Mutating an antibody Fv against a DUF4258 protein

The target is a DUF4258 domain-containing protein from Candidatus Gottesmanbacteria, possibly a single domain of it: MRLVFSDHAKRRMNERKISKILVKGVVEAFDYKFLDVLTKHIVFVKSMMFRREKRYIAVSVDEREEEYIVVSVHPIRDRDFSSRIESGRWI

The starting Fv, with its heavy chain (HC) and light chain (LC): VH: QVQLQQSGGGSVKPGGSLKLSCSASGFTVSNKLMSWVRQTPEKRLEWVASMNVESIIKYPDTVKGRFTISRDTVKNIVYLQMSSLRSEDTAMYYCVRYGPGSAYWGQGTTVTVSS VL: DVLLTQTPLSLPVSLGEQASISCRSSQSLVDDDGITKLEWYLQKPGQSPKLLIYKASNRASGVPDRFSGSGSGTDFTLKISRVEAEDLGIYYCFQDLSDPDTFGGGTKLEIK

The two are predicted to dock like this:
Amino acid sequence: MRLVFSDHAKRRMNERKISKILVKGVVEAFDYKFLDVLTKHIVFVKSMMFRREKRYIAVSVDEREEEYIVVSVHPIRDRDFSSRIESGRWI
Amino acid sequence: QVQLQQSGGGSVKPGGSLKLSCSASGFTVSNKLMSWVRQTPEKRLEWVASMNVESIIKYPDTVKGRFTISRDTVKNIVYLQMSSLRSEDTAMYYCVRYGPGSAYWGQGTTVTVSS
Amino acid sequence: DVLLTQTPLSLPVSLGEQASISCRSSQSLVDDDGITKLEWYLQKPGQSPKLLIYKASNRASGVPDRFSGSGSGTDFTLKISRVEAEDLGIYYCFQDLSDPDTFGGGTKLEIK
């Protein structure tokens, strides 16, 4: 599945210094795959070292026929990850 | 109803060990972020361990290598194994469950480390 | 480590009076998404701490609207518009921006 990056995702990745290679790694070797019930996006999550902390990296995509459109990328701390699961937002 | 019932505290000499227990009811411990927080006699609060839903474990440097968080999903209990205890580990230890805009704290268990 | 400094250490008030408690962080508590990772807890006498405010200004479920949190960056304030007897205890700020998670030193709210 080919990755295409939205303008919003590119801007956030630049701000957070997240490479496209890292995003591909999350999508290809994810630890979790969720449906975000609010946005209807697919969310890929991988736990990895980020800025000297073990963090979840979440990649939200909109699925098309032959591609994923990456719409957001952000690191998440443990409490925020747990909160999204417990609230039922990510299933 | 969510409840956290703690046990296993007591007095030990420096270098000793204790294992604290936190028995949960009203939820499954493996489905929540579980933590231990201690309160010193001076009323200072310090986070000392956490384990998330994916069994990712974290400790501050002050206890790393001496404290171990674990859980028994059959008995629905979270543990804190404390080893090589020091006088500065004397505190009330709380078991904590975090949630969206919420936190549930156990009743606390006293640990005293003195000669 | 993120240091949280609370003032005052002790705050005597009369019932019905407004109370204001300050928390200052050694670094900004705003994360990469613009979320402020600052919480307030109240520990009543003989009880465990309870969450009052999360994300600097959001009241936790069941917390009366006389409690309000404000501030961003490094300077935060908890206000109680009309102090009631049940509000007495020790107030702590807490940050979850970076490891280790840290608490402020506490502010004891007590009757004059």

The site centers on the target's loop residue R77 and the helix running from D78 to S87. Helical R12 and R16 also contribute, as do strand residues Y32, E53 to Y56 and H74. The LC brings mostly acidic side chains to the arginines, while the HC meets the helix and strands with a mixture of polar and nonpolar ones.

Numbering is sequential along each chain, and binder residues are labeled HC or LC. Every structure and binding effect here is a computed prediction, with no measurement behind it. Each variant is built on and compared with the current lead, initially the starting Fv.

1. The first mutation is Y to R at HC position 98, in CDR-H3, where the tyrosine lies against target R79. The variant ranks worse and is dropped. Its placement on the target is uncertain, but replacing a ring with a positive charge beside an arginine plausibly causes repulsion.

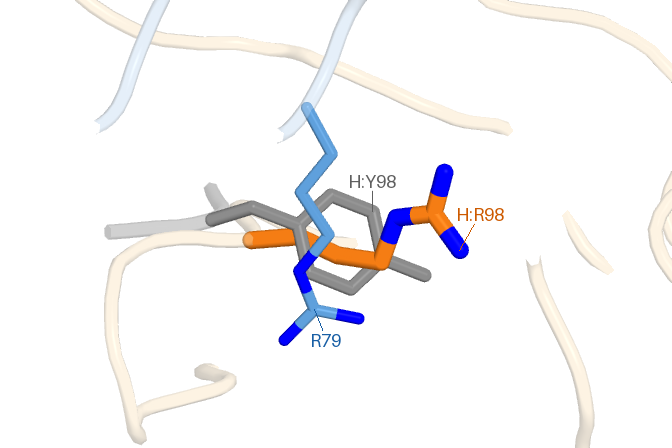
HC Y to R at position 98 near target R79, with the old side chain in gray, the new one in orange and target residues in blue. In every panel, a dashed line is a polar contact in that particular model; a bond that most other predictions lack is treated as absent in the text.

2. In CDR-L3, D becomes H at LC position 99. The aspartate forms a salt bridge with target R77 and touches E53, making a backbone hydrogen bond despite their like charges. This is a predicted loss, so D stays. No reliable pose emerges, though the attraction to R77 may matter more than any repulsion from E53.

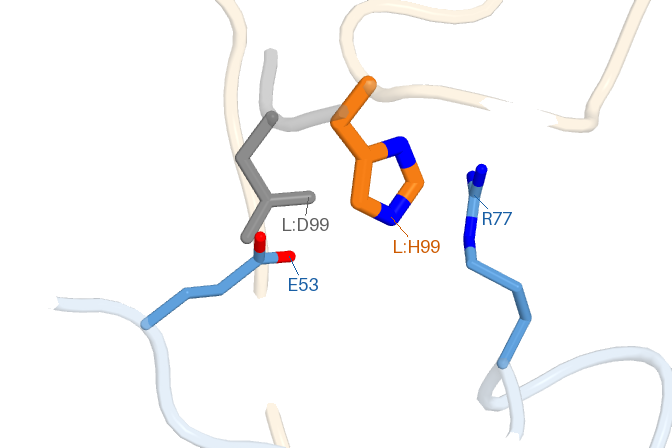
LC D to H at position 99, with target E53 and R77.

3. Next comes Y to Q at HC position 98, again replacing the ring that rests on target R79. It scores below the current lead and is set aside, with its binding geometry unresolved. Since neutral glutamine also falls short, losing the aromatic face against arginine could explain both results here.

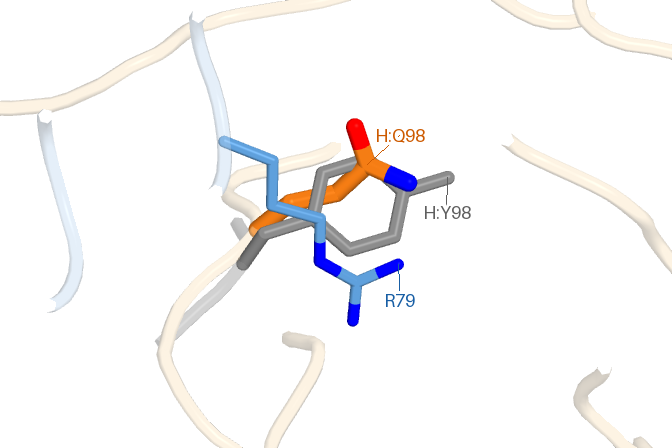
HC Y to Q at position 98, with target R79.

4. This variant combines K to R at HC position 58 with D to N at LC position 32. The lysine pairs with target D78 and hydrogen-bonds to the K54 backbone, while the aspartate rests on R16 and makes backbone hydrogen bonds to R12 and R16. The pair is predicted to impair binding, and neither is kept. The modelled complex is too uncertain to say which is responsible.

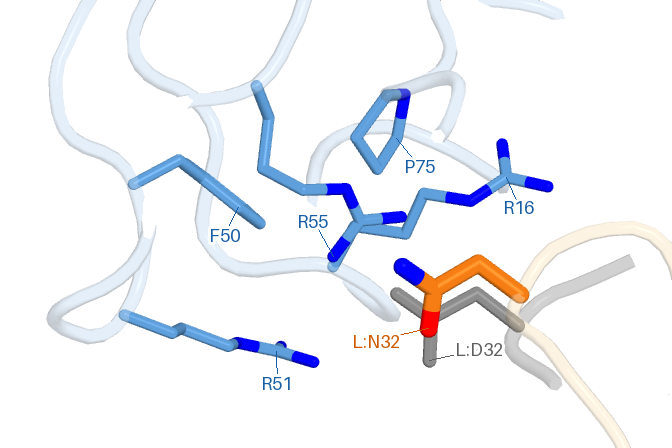
LC D to N at position 32, overlaid on the earlier design's pose, with target R16, F50, R51, R55 and P75.

5. In CDR-H1, L becomes F at HC position 33, where leucine contacts target R79. The variant ranks far better and becomes the current lead. Phenylalanine reaches both D78 and R79, and its broad, flat ring probably covers the start of the helix more fully. Elsewhere, HC N52 settles against Y56, and HC R97 replaces HC K32 as the salt-bridge partner of E86.

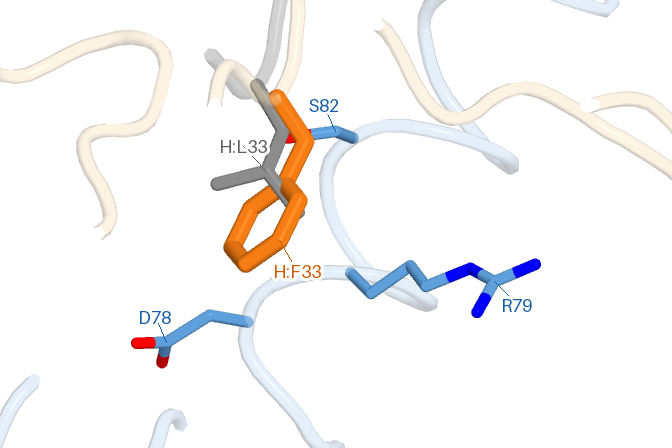
HC L to F at position 33, with target D78, R79 and S82.

6. In CDR-H2, E becomes D at HC position 54. The glutamate touches and hydrogen-bonds to target Y32. The result is a predicted gain, and D is carried forward. Aspartate makes both kinds of contact with Y56 as well as Y32, suggesting that the shorter side chain positions its carboxylate to suit both tyrosines.

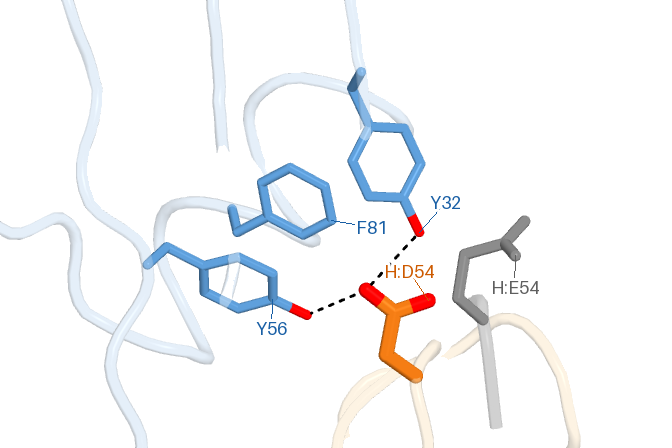
HC E to D at position 54, with target Y32, Y56 and F81.

7. Here I to A at HC position 57 accompanies S to E at LC position 98. The isoleucine has no lasting contact with the target, and the serine only grazes R77. This variant scores above the current lead and takes its place. Neither new residue engages the target any further, although HC D54 gains a backbone hydrogen bond to Y56. A shift in CDR-H2 or extra negative charge near R77 might help, but the contacts do not settle it.

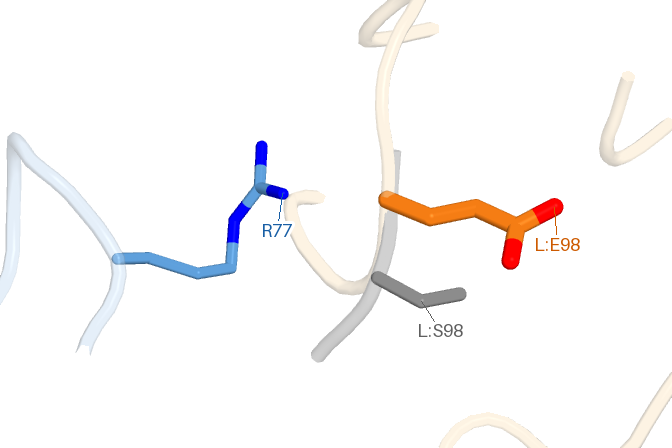
LC S to E at position 98, with target R77.

8. I to L at HC position 56 is paired with E to M at LC position 98. The old residues merely brush target K54 and R77, respectively. The ranking is essentially unchanged, so the current lead stays. Leucine now rests on K54, while methionine remains peripheral. Unless the effects cancel, a negative charge at LC 98 is dispensable.

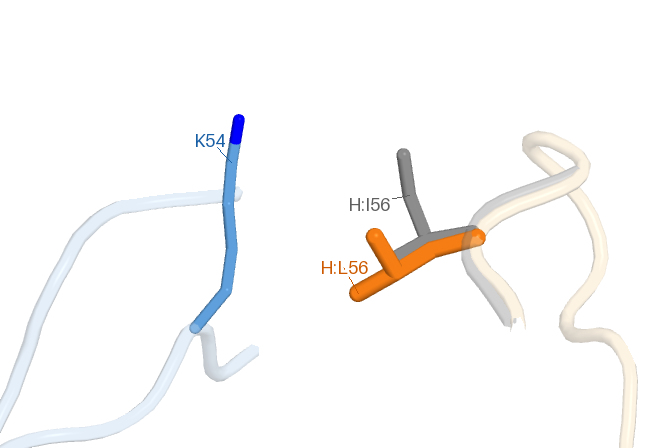
HC I to L at position 56, with target K54.

9. In CDR-H3, S becomes Q at HC position 102, which is at the fringe of target R79. The variant scores level with the current lead and is not adopted. Glutamine finds no consistent partner, so this position probably contributes little directly.

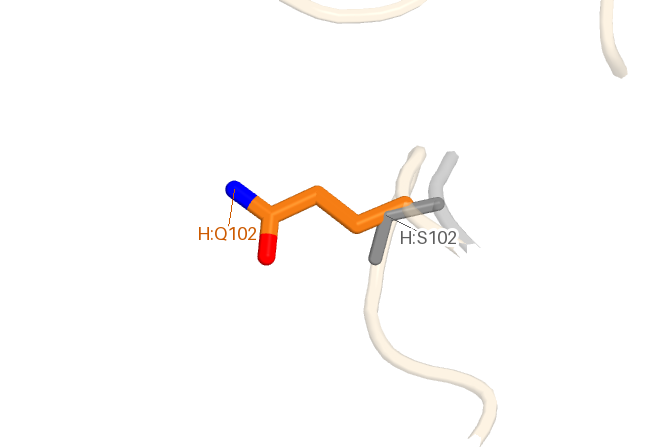
HC S to Q at position 102, with no target residue close enough to draw.

10. CDR-L3 receives D to N at LC position 96 and D to T at LC position 101. Both aspartates form salt bridges with target R77, and LC D96 also pairs with R79, though it sits near D80. Predicted binding holds steady, and the current lead remains. Asparagine keeps the backbone hydrogen bond to R77 and adds a side-chain one, while threonine hardly reaches it. The new bond and reduced repulsion from D80 may offset the lost salt bridges.

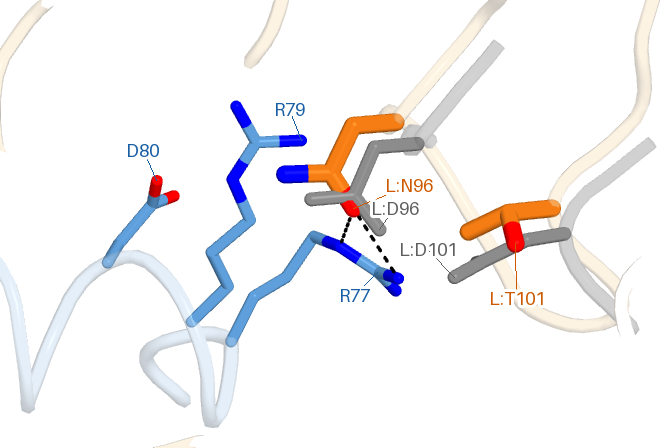
LC D to N at position 96 and D to T at position 101, with target R77, R79 and D80.

11. F to P at HC position 33 comes with S to A at HC position 102. The phenylalanine covers target D78 and R79, and the serine skims R79. The variant ranks far worse and is discarded. Proline touches S82 instead, alanine has no stable contact, and HC V53, D54 and P100 each lose an interaction. Removing the ring is the likelier cause, though it is not tested alone.

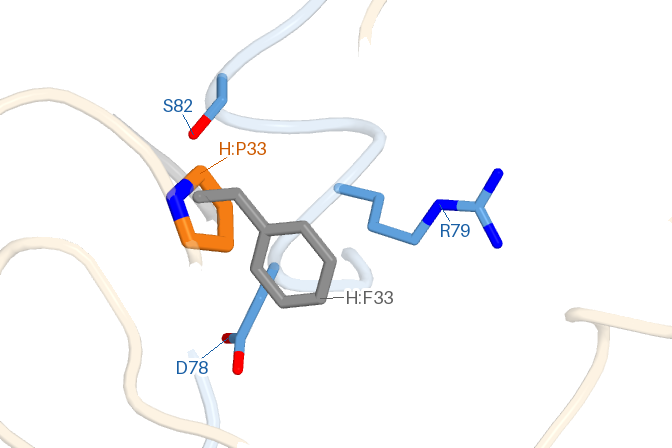
HC F to P at position 33, with target D78, R79 and S82.

12. D becomes N at HC position 54, where aspartate packs against and hydrogen-bonds to target Y32 and Y56. A large predicted loss follows, so D stays. Asparagine still hydrogen-bonds to both tyrosines but loses the packing on Y32 and the backbone bond to Y56, and HC K58 lets go of the K54 backbone. Together with the glutamate result, this suggests that both negative charge and short length matter.

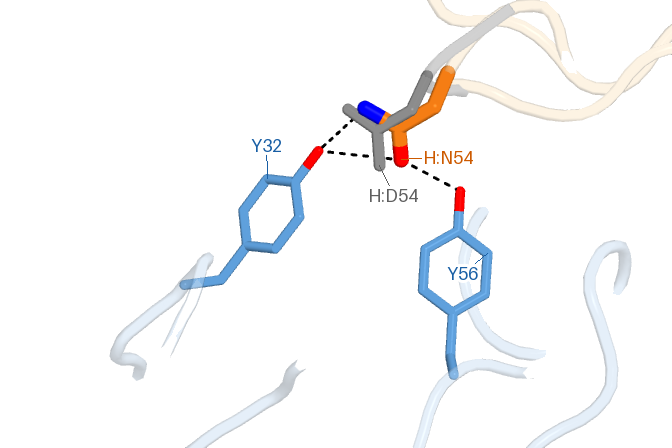
HC D to N at position 54, with target Y32 and Y56.

13. The mutation is L to S at LC position 97, whose link to target R77 is a backbone hydrogen bond. The variant ranks about the same and is not taken forward. Serine makes only glancing contact with R77, so neither that bond nor the leucine side chain seems essential.

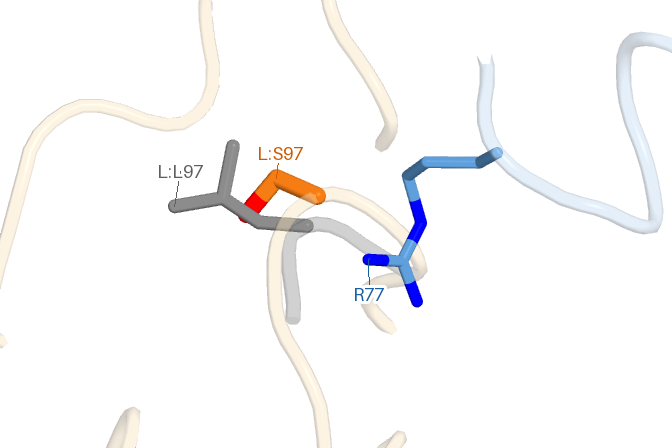
LC L to S at position 97, with target R77.

14. F to N at HC position 33 joins D to P at LC position 96. The ring lies on target D78 and R79, and the aspartate forms salt bridges with R77 and R79. This variant scores far below the current lead and is dropped. Asparagine touches only D78, while proline keeps the backbone bond to R77 and rests on R79 without any charge pairing. Variants 10 and 11 point toward the missing ring, but proline could also distort CDR-L3.

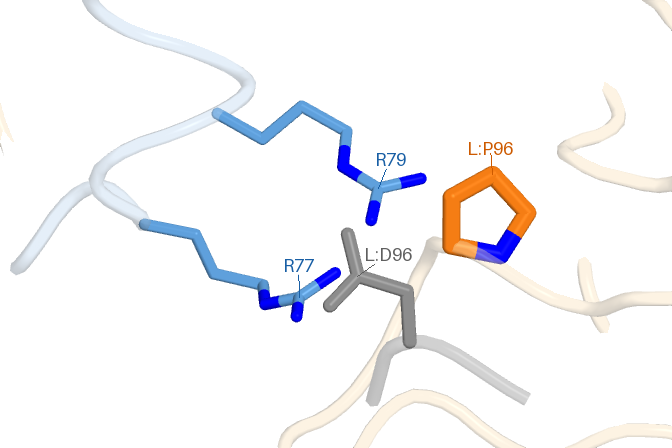
LC D to P at position 96, with target R77 and R79.

15. CDR-L1 receives D to G at LC position 32 and D to E at LC position 33. In the current lead, the former packs and pairs with target R16, and the latter just reaches H74. There is no clear change in predicted binding, and neither is kept. Glycine makes a backbone hydrogen bond to R16, while glutamate touches and hydrogen-bonds to H74. These may compensate for lost interactions, including LC D96's salt bridge with R79.

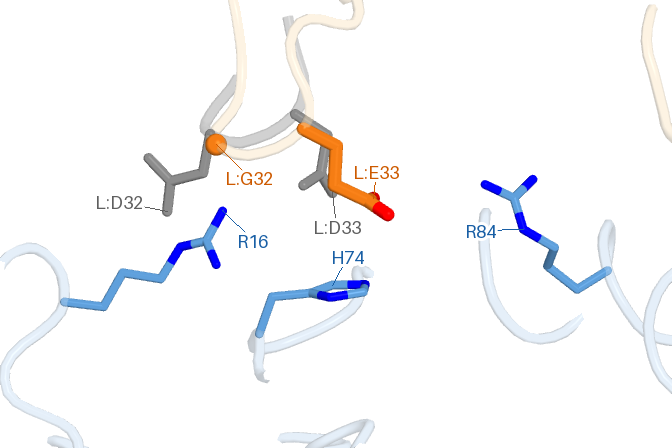
LC D to G at position 32 and D to E at position 33, with target R16, H74 and R84.

16. D becomes Y at LC position 33, replacing the aspartate at the edge of target H74. The variant ranks alongside the current lead, which stays. Tyrosine settles against H74, but extra contact at this margin appears to bring little benefit.

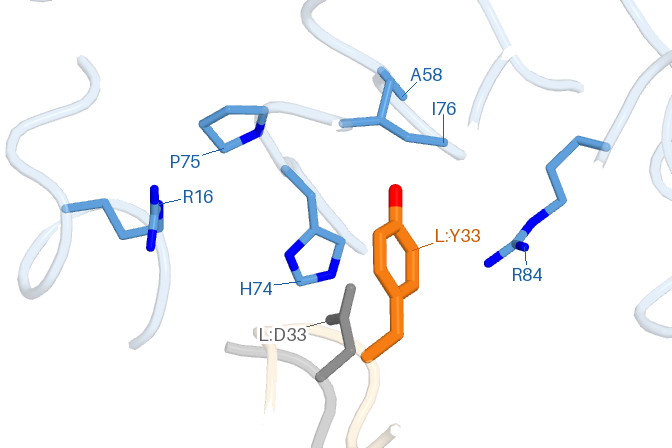
LC D to Y at position 33, with target R16, A58, H74, P75, I76 and R84.

The best design overall is variant 7. It carries L to F at HC position 33, E to D at HC position 54, I to A at HC position 57 and S to E at LC position 98. It ranks far better than the start, and its interface is predicted with confidence.

Its sequence is: VH: QVQLQQSGGGSVKPGGSLKLSCSASGFTVSNKFMSWVRQTPEKRLEWVASMNVDSIAKYPDTVKGRFTISRDTVKNIVYLQMSSLRSEDTAMYYCVRYGPGSAYWGQGTTVTVSS VL: DVLLTQTPLSLPVSLGEQASISCRSSQSLVDDDGITKLEWYLQKPGQSPKLLIYKASNRASGVPDRFSGSGSGTDFTLKISRVEAEDLGIYYCFQDLEDPDTFGGGTKLEIK

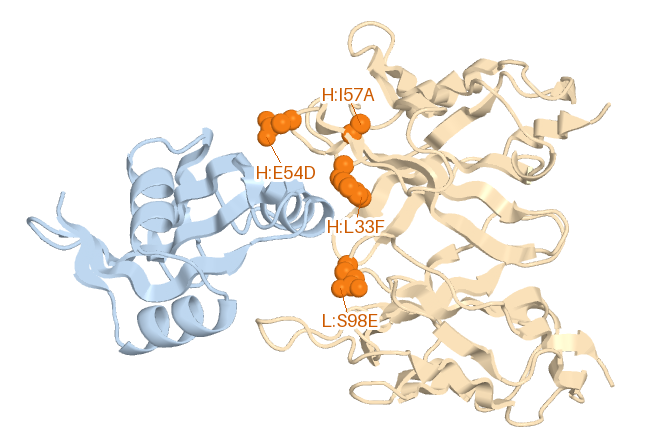
The final complex, with the target in pale blue, the binder in pale orange and side chains that differ from the start as orange spheres.

For this target, the predictions favor aromatic rings at the start of the helix: F at HC 33 over D78 and R79, and Y at HC 98 against R79. They also favor a short, negatively charged side chain at HC 54 to meet Y32 and Y56, and keeping LC D99 beside R77. HC K58 and R97 supply positive partners for D78 and E86, and LC K37 and E39 pair with D80 and R79, though none is tested alone.

There appears to be more freedom at LC 33, 97 and 98 and at HC 56 and 102, and LC 96 and 101 tolerate a joint change to neutral polar residues. The changes the predictions argue against are removing either aromatic ring, lengthening or neutralizing HC D54, and putting histidine at LC 99.